# Designing a minibinder against the Corallococcus head protein

A phenylalanine on a helix of the Corallococcus head protein, flanked by charged side chains, is the landmark of this binding site. The starting design is a helical minibinder of 90 residues. All structures and outcomes here are computed predictions, untested by experiment.

Target sequence: MDALQFIHDMGQSQLFRTYHQGIEEHEPPFVFASFETRAEADAWLMAQTPVPDRASVLVAGEYFTVMDLPELGVGTRRLLSSPILKFYLEDMREKAGAPVALFSTREEAETWLREQPEPPRQVVVHVDGKPYLAAYHHRIQLRVLYPLPDAKPPGRREEDPR

Starting binder: MLKKKVLKKLLKYFIQELEKYKLYIKKKKFEYAVDFFVENFKELGFTLADILEVIREMIDSFASSDDKDSEDLKILKAMYKIVKKKYDSS

Predicted structure:
């Protein structure tokens, strides 16, 4: 049996198109809460009643899912790394068009985003020549700059001037 | 004992997430998703050998039932290949 071939065949169907359209027309992935450090996130998690099981949180810009694992006995609450944001940013990188603004430093871009009176849910900006997603997670009023990943390896492009 | 039960629970959740977000559609995304979950399992104290053993047990469980063609089984088999490759490379 060729499970990898099956997965590839499924991905070339209508499911890929529906998934892609949903991402384009909506806000960045849901964020229930955001923390600067893992220690802060862990303390927050221990204090929750009830446990927000399966909620998505950011910890230092990384995406995690809350899991309640009573089978572990002591310390049943965990933050598990989630690939959802990573894949979203990869898709946004592939679709990235012209940026709405250019900045030399991350601090300049963060100041610009903080000062937007009605921030859009997401726009592309450039910081030091690299693309970022300037996102607004409206439910928690959080403004974040996500670096977009490199598209694909350059592969010795033949576009260099001759 | 309880560690295997936790690992099976997490694997079932992982498969549900893959299906929900269609992360199994592209091979590259699927491989990255498996990497994320492998790292989560390691943080909980599971080795690659533990993960392989439980995946195989879950695959065998499907093979002994009438659920041989399930999407879950296909995903489990694909996960096994990826984790096995990591194990053999480590």
């Amino acid at each position: 049996m060729d499970a990898l071939q099956f997965i590839h065949d499924m991905g070339q169907s209508q499911l890929f198109r529906t998934y892609h359209q949903g991402i384009e027309e909506h806000e960045p992935p849901f964020v229930f809460a955001s923390f600067e450090t893992r220690a802060e996130a862990d303390a927050w998690l221990m204090a929750q009643t009830p446990v927000p099981d399966r909620a998505s949180v950011l910890v230092a810009g990384e995406y995690f899912t809350v899991m309640d694992l009573p089978e572990l006995g002591v310390g049943t609450r965990r933050l598990l790394s989630s690939p959802i944001l990573k894949f979203y940013l990869e898709d946004m990188r592939e679709k990235a068009g012209a940026p709405v603004a250019l900045f030399s430093t991350r601090e300049e871009a963060e100041t610009w985003l903080r000062e937007q009176p009605e921030p859009p849910r997401q726009v592309v900006v450039h910081v030091d020549g690299k693309p970022y997603l300037a996102a607004y997670h409206h439910r928690i009023q959080l403004r974040v700059l996500y670096p977009l990943p490199d598209a694909k390896p350059p592969g010795r492009r033949e576009e260099d001037p001759r | 004992m309880l560690k295997k039960k936790v690992l099976k629970k997490l694997l079932k959740y992982f498969i549900q997430e893959l299906e929900k977000y269609k992360l199994y559609i592209k091979k590259k995304k699927f491989e990255y998703a498996v990497d994320f979950f492998v790292e989560n399992f390691k943080e909980l104290g599971f080795t690659l050998a533990d993960i392989l053993e439980v995946i195989r047990e879950m695959i065998d469980s499907f093979a002994s039932s009438d659920d041989k063609d399930s999407e879950d089984l296909k995903i489990l088999k694909a996960m096994y290949k990826i984790v096995k490759k990591k194990y053999d490379s480590s």

That phenylalanine is the target's F87. Binder helix 2 runs past it and along target residues R78 to K86, while binder helix 1 meets the target's R54, M67, L69, E71 and L72. Each step makes one or more substitutions in the binder and is judged against the running best, initially the starting design.

Step 1. What does A33L do to a helix 2 alanine that rests against the target's F87? Prediction: it gives a far poorer predicted binder, with no reliable placement on the target. Leucine probably needs more room than this spot offers.

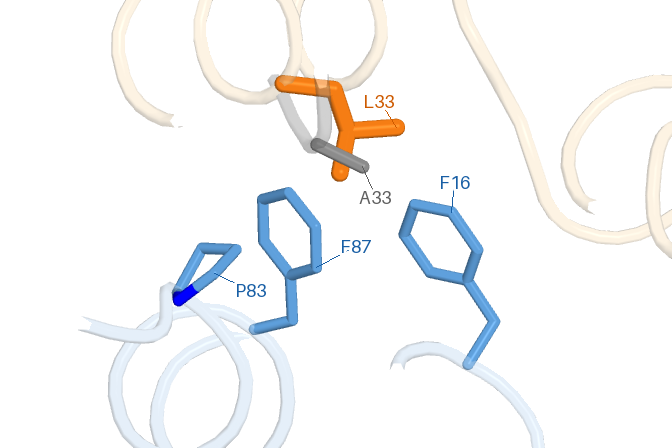
A33L near target F16, P83 and F87, with the old side chain gray, the new one orange and target residues blue. Each close-up shows one of several predicted models, with close polar atoms joined by dashes; the discussion ignores those that don't recur across predictions.

Step 2. Binder K27, in helix 2, has no lasting contact with the target. Does K27Y matter? Prediction: it is predicted to be neutral and is not kept. The tyrosine finds no partner either, although the binder shifts and its K9 loses a salt bridge to target E71.

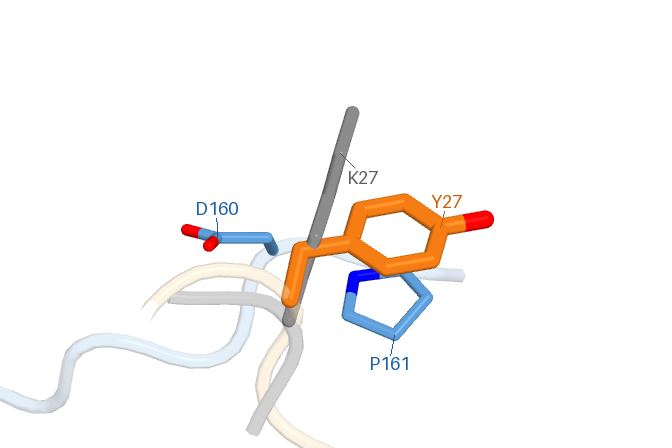
K27Y near target D160 and P161, with the old binder laid onto the new pose.

Step 3. Binder N40, in helix 2, lies against target L80 and S81 and hydrogen-bonds to the S81 backbone. How does N40Y fare? Prediction: predicted affinity decreases sharply, and no dependable pose emerges. A large ring likely cannot fit where the short amide meets the target's strand.

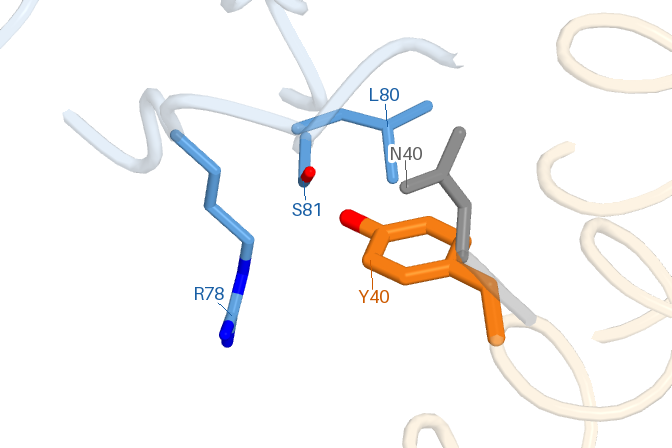
N40Y beside target R78, L80 and S81.

Step 4. Binder I25, in a loop, makes no steady contact. In helix 2, K29 touches target F87 and pairs with D91, while L44 lies on target R78 and L80. What follows from I25F/K29A/L44V? Prediction: predicted affinity is about the same, so the running best stands. F25 finds no partner, A29 keeps F87 without the salt bridge, and V44 only grazes the target. Binder N40 gains a hydrogen bond to target S81, which may offset the losses.

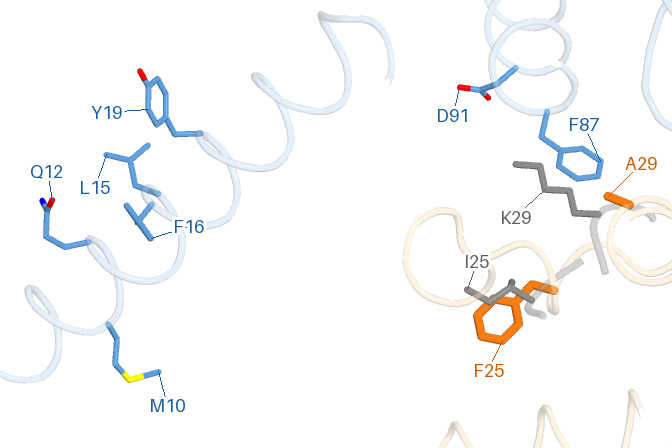
K29A and I25F, with target residues including F16, Y19, F87 and D91.

Step 5. In helix 1, binder V6 touches target E71 and L72, and Y21 touches target I84. Binder K77, in helix 4, has no steady contact. What about V6W/Y21F/K77R? Prediction: the set is predicted to be deleterious, and the binder's placement becomes uncertain. Crowding by tryptophan is plausible, but the three effects cannot be separated.

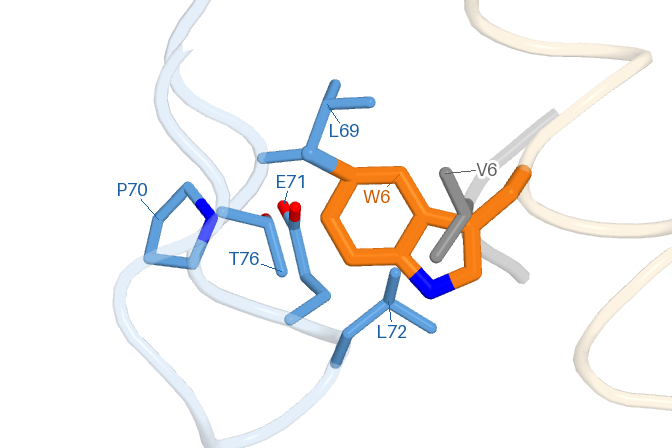
V6W among target L69, P70, E71, L72 and T76.

Step 6. Binder K29 leans on target F87 and forms a salt bridge with D91. What if K29M removes its charge? Prediction: predicted affinity is essentially unchanged, and lysine stays. Methionine contacts target F87 and E90, and in the shifted pose binder K26 pairs with target E94, perhaps replacing the lost bridge.

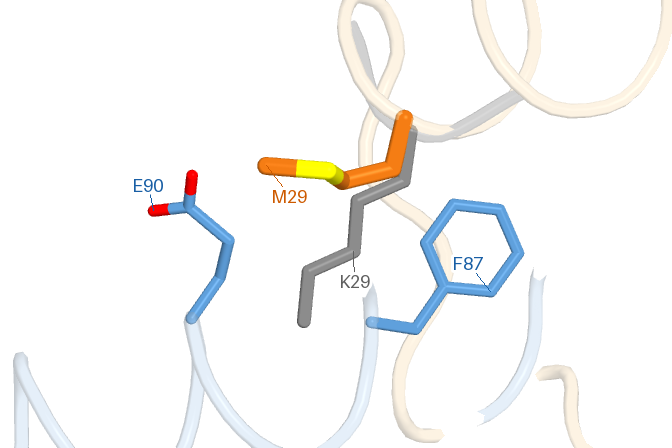
K29M beside target F87 and E90, with the old binder laid onto the new pose.

Step 7. Binder L2, in the N-terminal loop, only brushes target E71. How does L2N compare? Prediction: predicted affinity increases, and this becomes the running best. N2 also just brushes E71, but the binder shifts and its M1 settles on target L72. A polar side chain may suit this acidic neighbour better than leucine does.

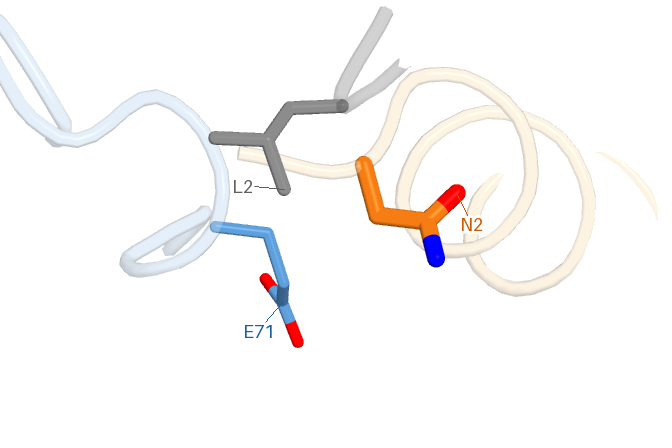
L2N next to target E71.

Step 8. Binder Y21, in helix 1, sits against target I84. What does Y21L change? Prediction: predicted affinity is lower. Leucine still touches I84, so the contacts do not explain the decline, though the broader ring may cover it better.

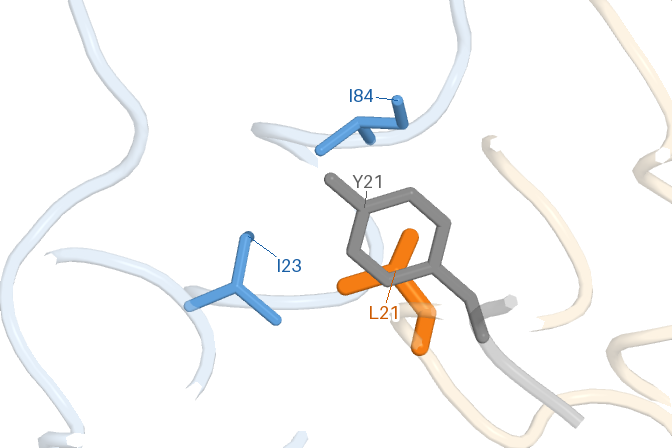
Y21L near target I23 and I84.

Step 9. Binder E39, in helix 2, has no regular partner on the target. What comes of reversing its charge with E39K? Prediction: the substitution is predicted to be neutral and is left behind. The pose moves, but lysine merely skims target S81, apparently adding little.

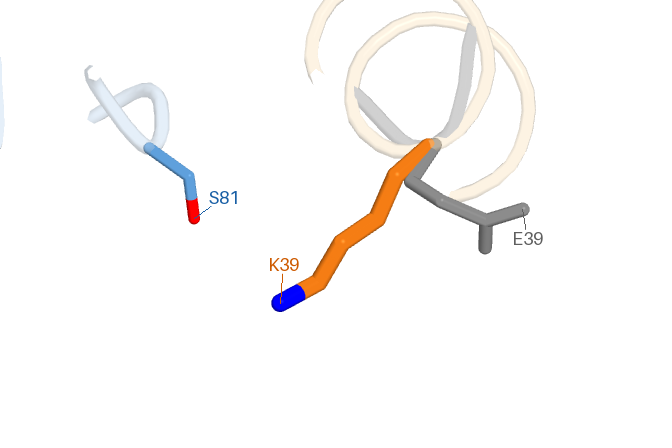
E39K near target S81, with the old binder laid onto the new pose.

Step 10. Binder K5, early in helix 1, rests on target E71. What happens with K5P? Prediction: predicted affinity holds about level, and the running best is unchanged. Proline hardly reaches E71, suggesting that this contact is dispensable, and a helix often tolerates proline in its first turn.

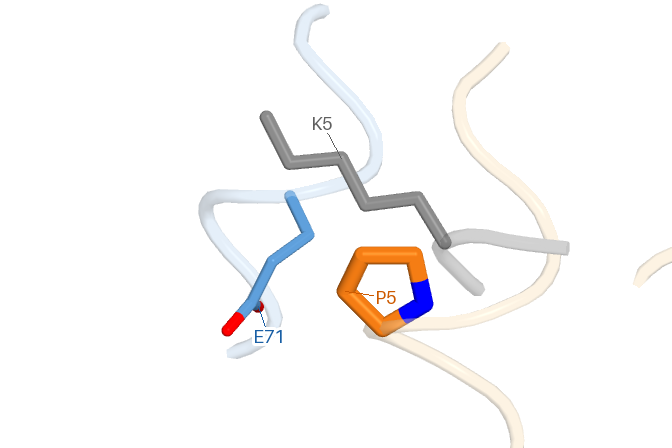
K5P beside target E71.

Step 11. Binder F14, in helix 1, lightly touches target L80. How does F14R do? Prediction: it is predicted to be neutral and is not adopted. Arginine hydrogen-bonds to the target's S81 backbone, and binder Y13, Q16 and E17 gain bonds to target D53, R54 and S82, respectively. However, binder Y13 leaves target T65 and binder N40 loses its bond to the S81 backbone, so gains and losses may cancel.

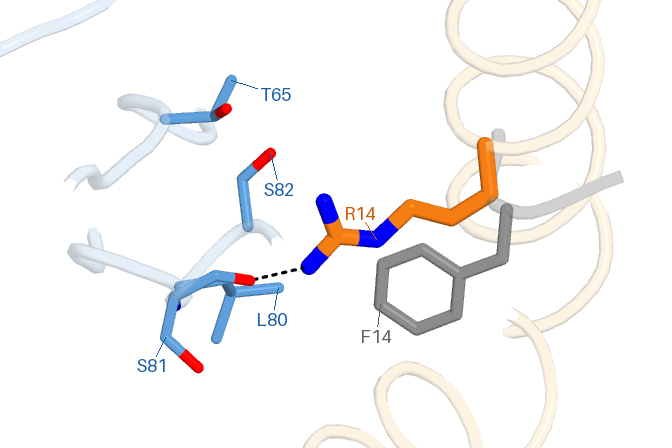
F14R among target T65, L80, S81 and S82.

Step 12. Binder K9, in helix 1, bonds to the target's D68 backbone and touches L69. In helix 2, F36 covers target S81 to P83 and L44 meets target R78. What is the effect of K9Y/F36Y/L44Q? Prediction: predicted affinity is much lower. Y9 keeps the backbone bond, Y36 moves from target S81 toward K86, and Q44 hydrogen-bonds to R78. Binder K5 and V6 lose target E71, so a displaced helix 1 may contribute, but no single substitution can be blamed.

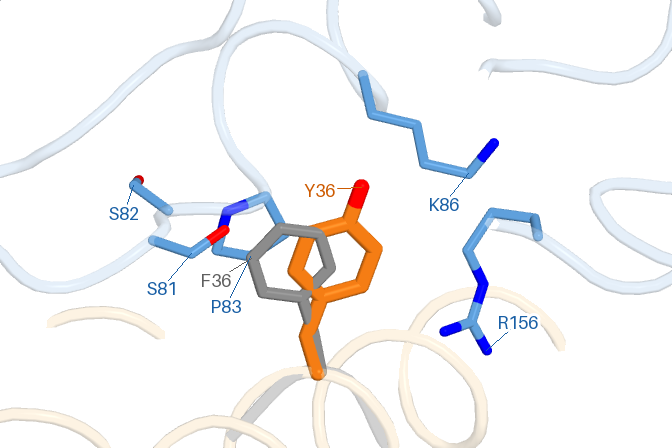
F36Y near target S81, S82, P83 and K86, with the old binder laid onto the new pose.

Step 13. In binder helix 2, K29 contacts target F87 and D91, A33 now only grazes F87, and D35 has no steady contact. Where does K29R/A33S/D35A lead? Prediction: this is a better predicted binder, and all three substitutions are carried forward. R29 lies on target F87, bonds to its backbone and forms salt bridges with E90 and D91. S33 brushes target P83 and F87, A35 has no partner, and binder Y32 gains P83. Arginine's broad, charged tip is a likely contributor, though it is not tested alone.

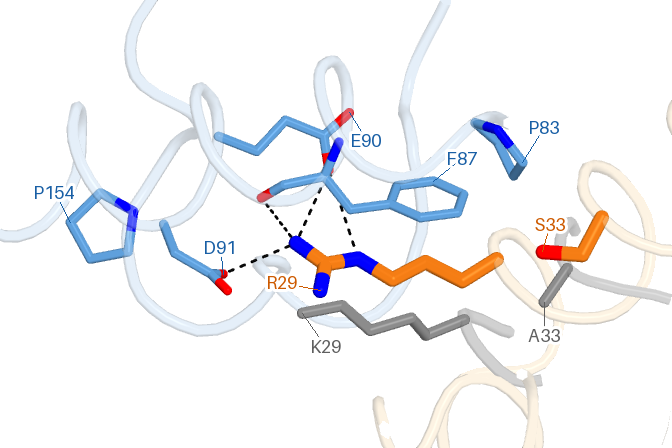
K29R and A33S near target P83, F87, E90 and D91.

Step 14. Binder V6 touches target E71 and L72, F36 covers target S81 to P83, and N40 meets target L80 and bonds to S81. What does V6W/F36D/N40V bring? Prediction: the combination is predicted to be strongly deleterious. W6 contacts target L69 and L72, D36 scarcely reaches the surface the ring covered, and V40 keeps L80 without the hydrogen bonds. Binder Y13 also loses its bond to target T65. Any of these changes could contribute.

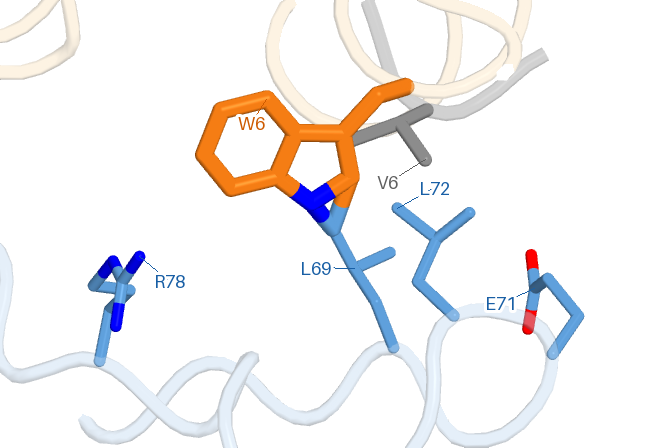
V6W among target L69, E71, L72 and R78.

Step 15. With binder V6 still against target E71 and L72, what does V6A do in helix 1? Prediction: it is predicted to be beneficial and joins the running best. Alanine keeps L72, binder N2 gains a backbone-to-backbone hydrogen bond with target E71, and binder L10 reaches target M67, although binder K9 leaves target L69. The smaller side chain probably lets the helix sit closer.

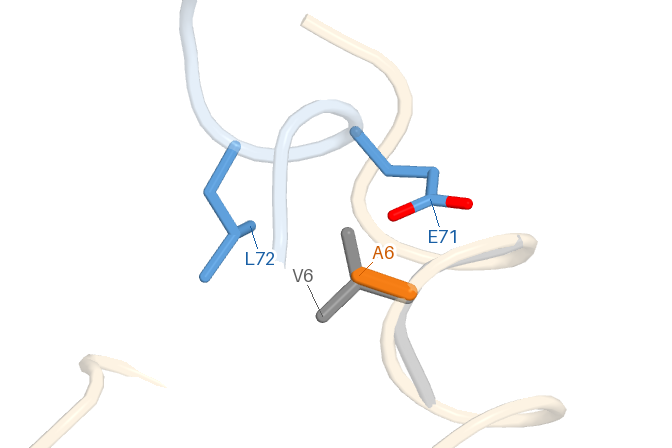
V6A beside target E71 and L72, with the old binder laid onto the new pose.

Step 16. Binder Y13, in helix 1, lies against target R54, T65 and M67 and hydrogen-bonds to T65. How does Y13L compare? Prediction: predicted affinity decreases. Leucine retains R54 and M67 but loses T65, probably for want of tyrosine's reach and hydroxyl. Binder K9 also loses its salt bridge to target E71, while binder E17 gains a bond to target S82.

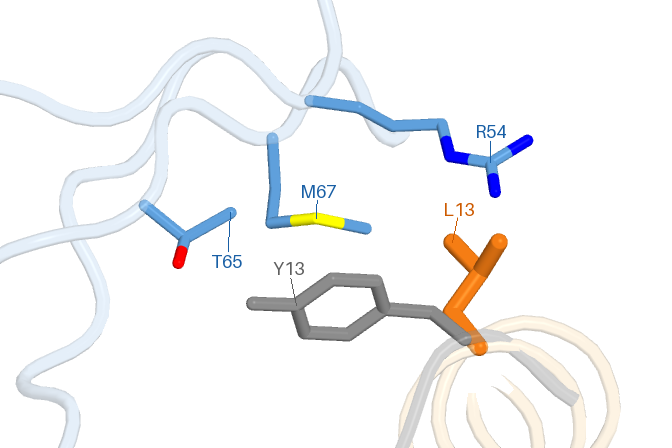
Y13L among target R54, T65 and M67.

Step 17. Binder S65 sits in a loop with no steady target contact. Does S65L make a difference? Prediction: predicted affinity is about the same, so serine stays. Leucine likewise appears to lie outside the interface, and a new contact between binder K26 and target E158 brings no evident gain.

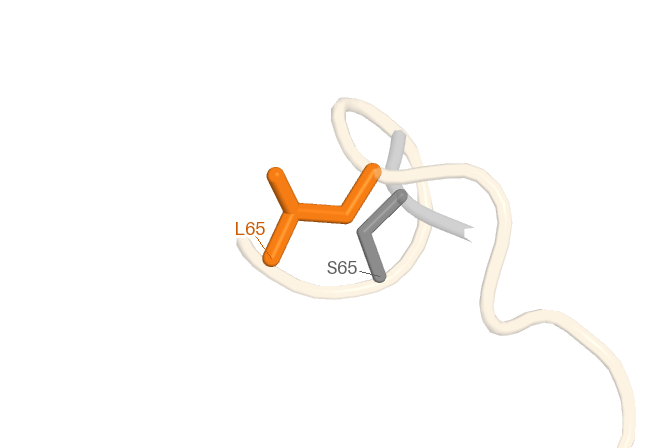
S65L, with no target residue close enough to be drawn.

The overall best comes from step 15. It carries L2N/V6A/K29R/A33S/D35A and is a far better predicted binder than the start, with a confidently modelled interface.

Final binder: MNKKKALKKLLKYFIQELEKYKLYIKKKRFEYSVAFFVENFKELGFTLADILEVIREMIDSFASSDDKDSEDLKILKAMYKIVKKKYDSS

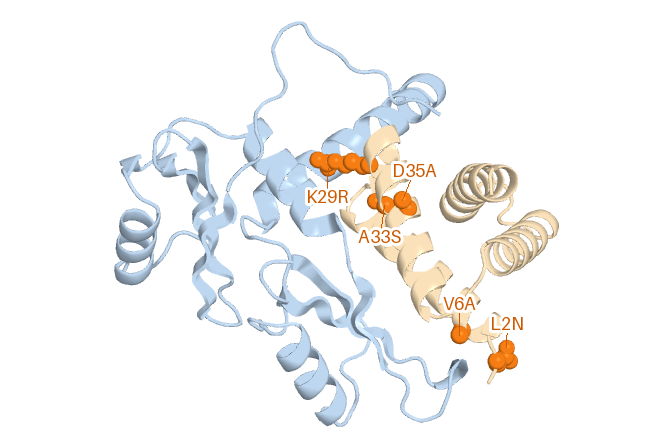
The final complex, with the target pale blue, the binder pale orange and side chains that differ from the start as orange spheres.

Along binder helix 1, the predictions favor a small alanine at position 6 against target L72, preceded by a polar asparagine at loop position 2 near target E71. They prefer tyrosine to leucine both at 13, where it spans target R54, T65 and M67, and at 21, against target I84. Binder K9 bonds to target D68 and E71, and L10 adds hydrophobic contact with target M67 and L69.

Along helix 2, the favored design surrounds target F87 with Y32, R29 and the nearby loop residue L23, the arginine also pairing with target E90 and D91. That arginine is favored as part of a set with serine at 33 and alanine at 35. Binder F36 supplies an aromatic face for target S81 to P83, and N40 a compact amide for bonding to target S81.

The predictions argue against bulk at binder positions 33 and 40. Less certainly, because the evidence comes from combined substitutions, they disfavor tryptophan at 6, aspartate at 36, valine at 40 and the K9Y/F36Y/L44Q set. The single substitutions at peripheral positions 27, 39 and 65 offer no predicted gain.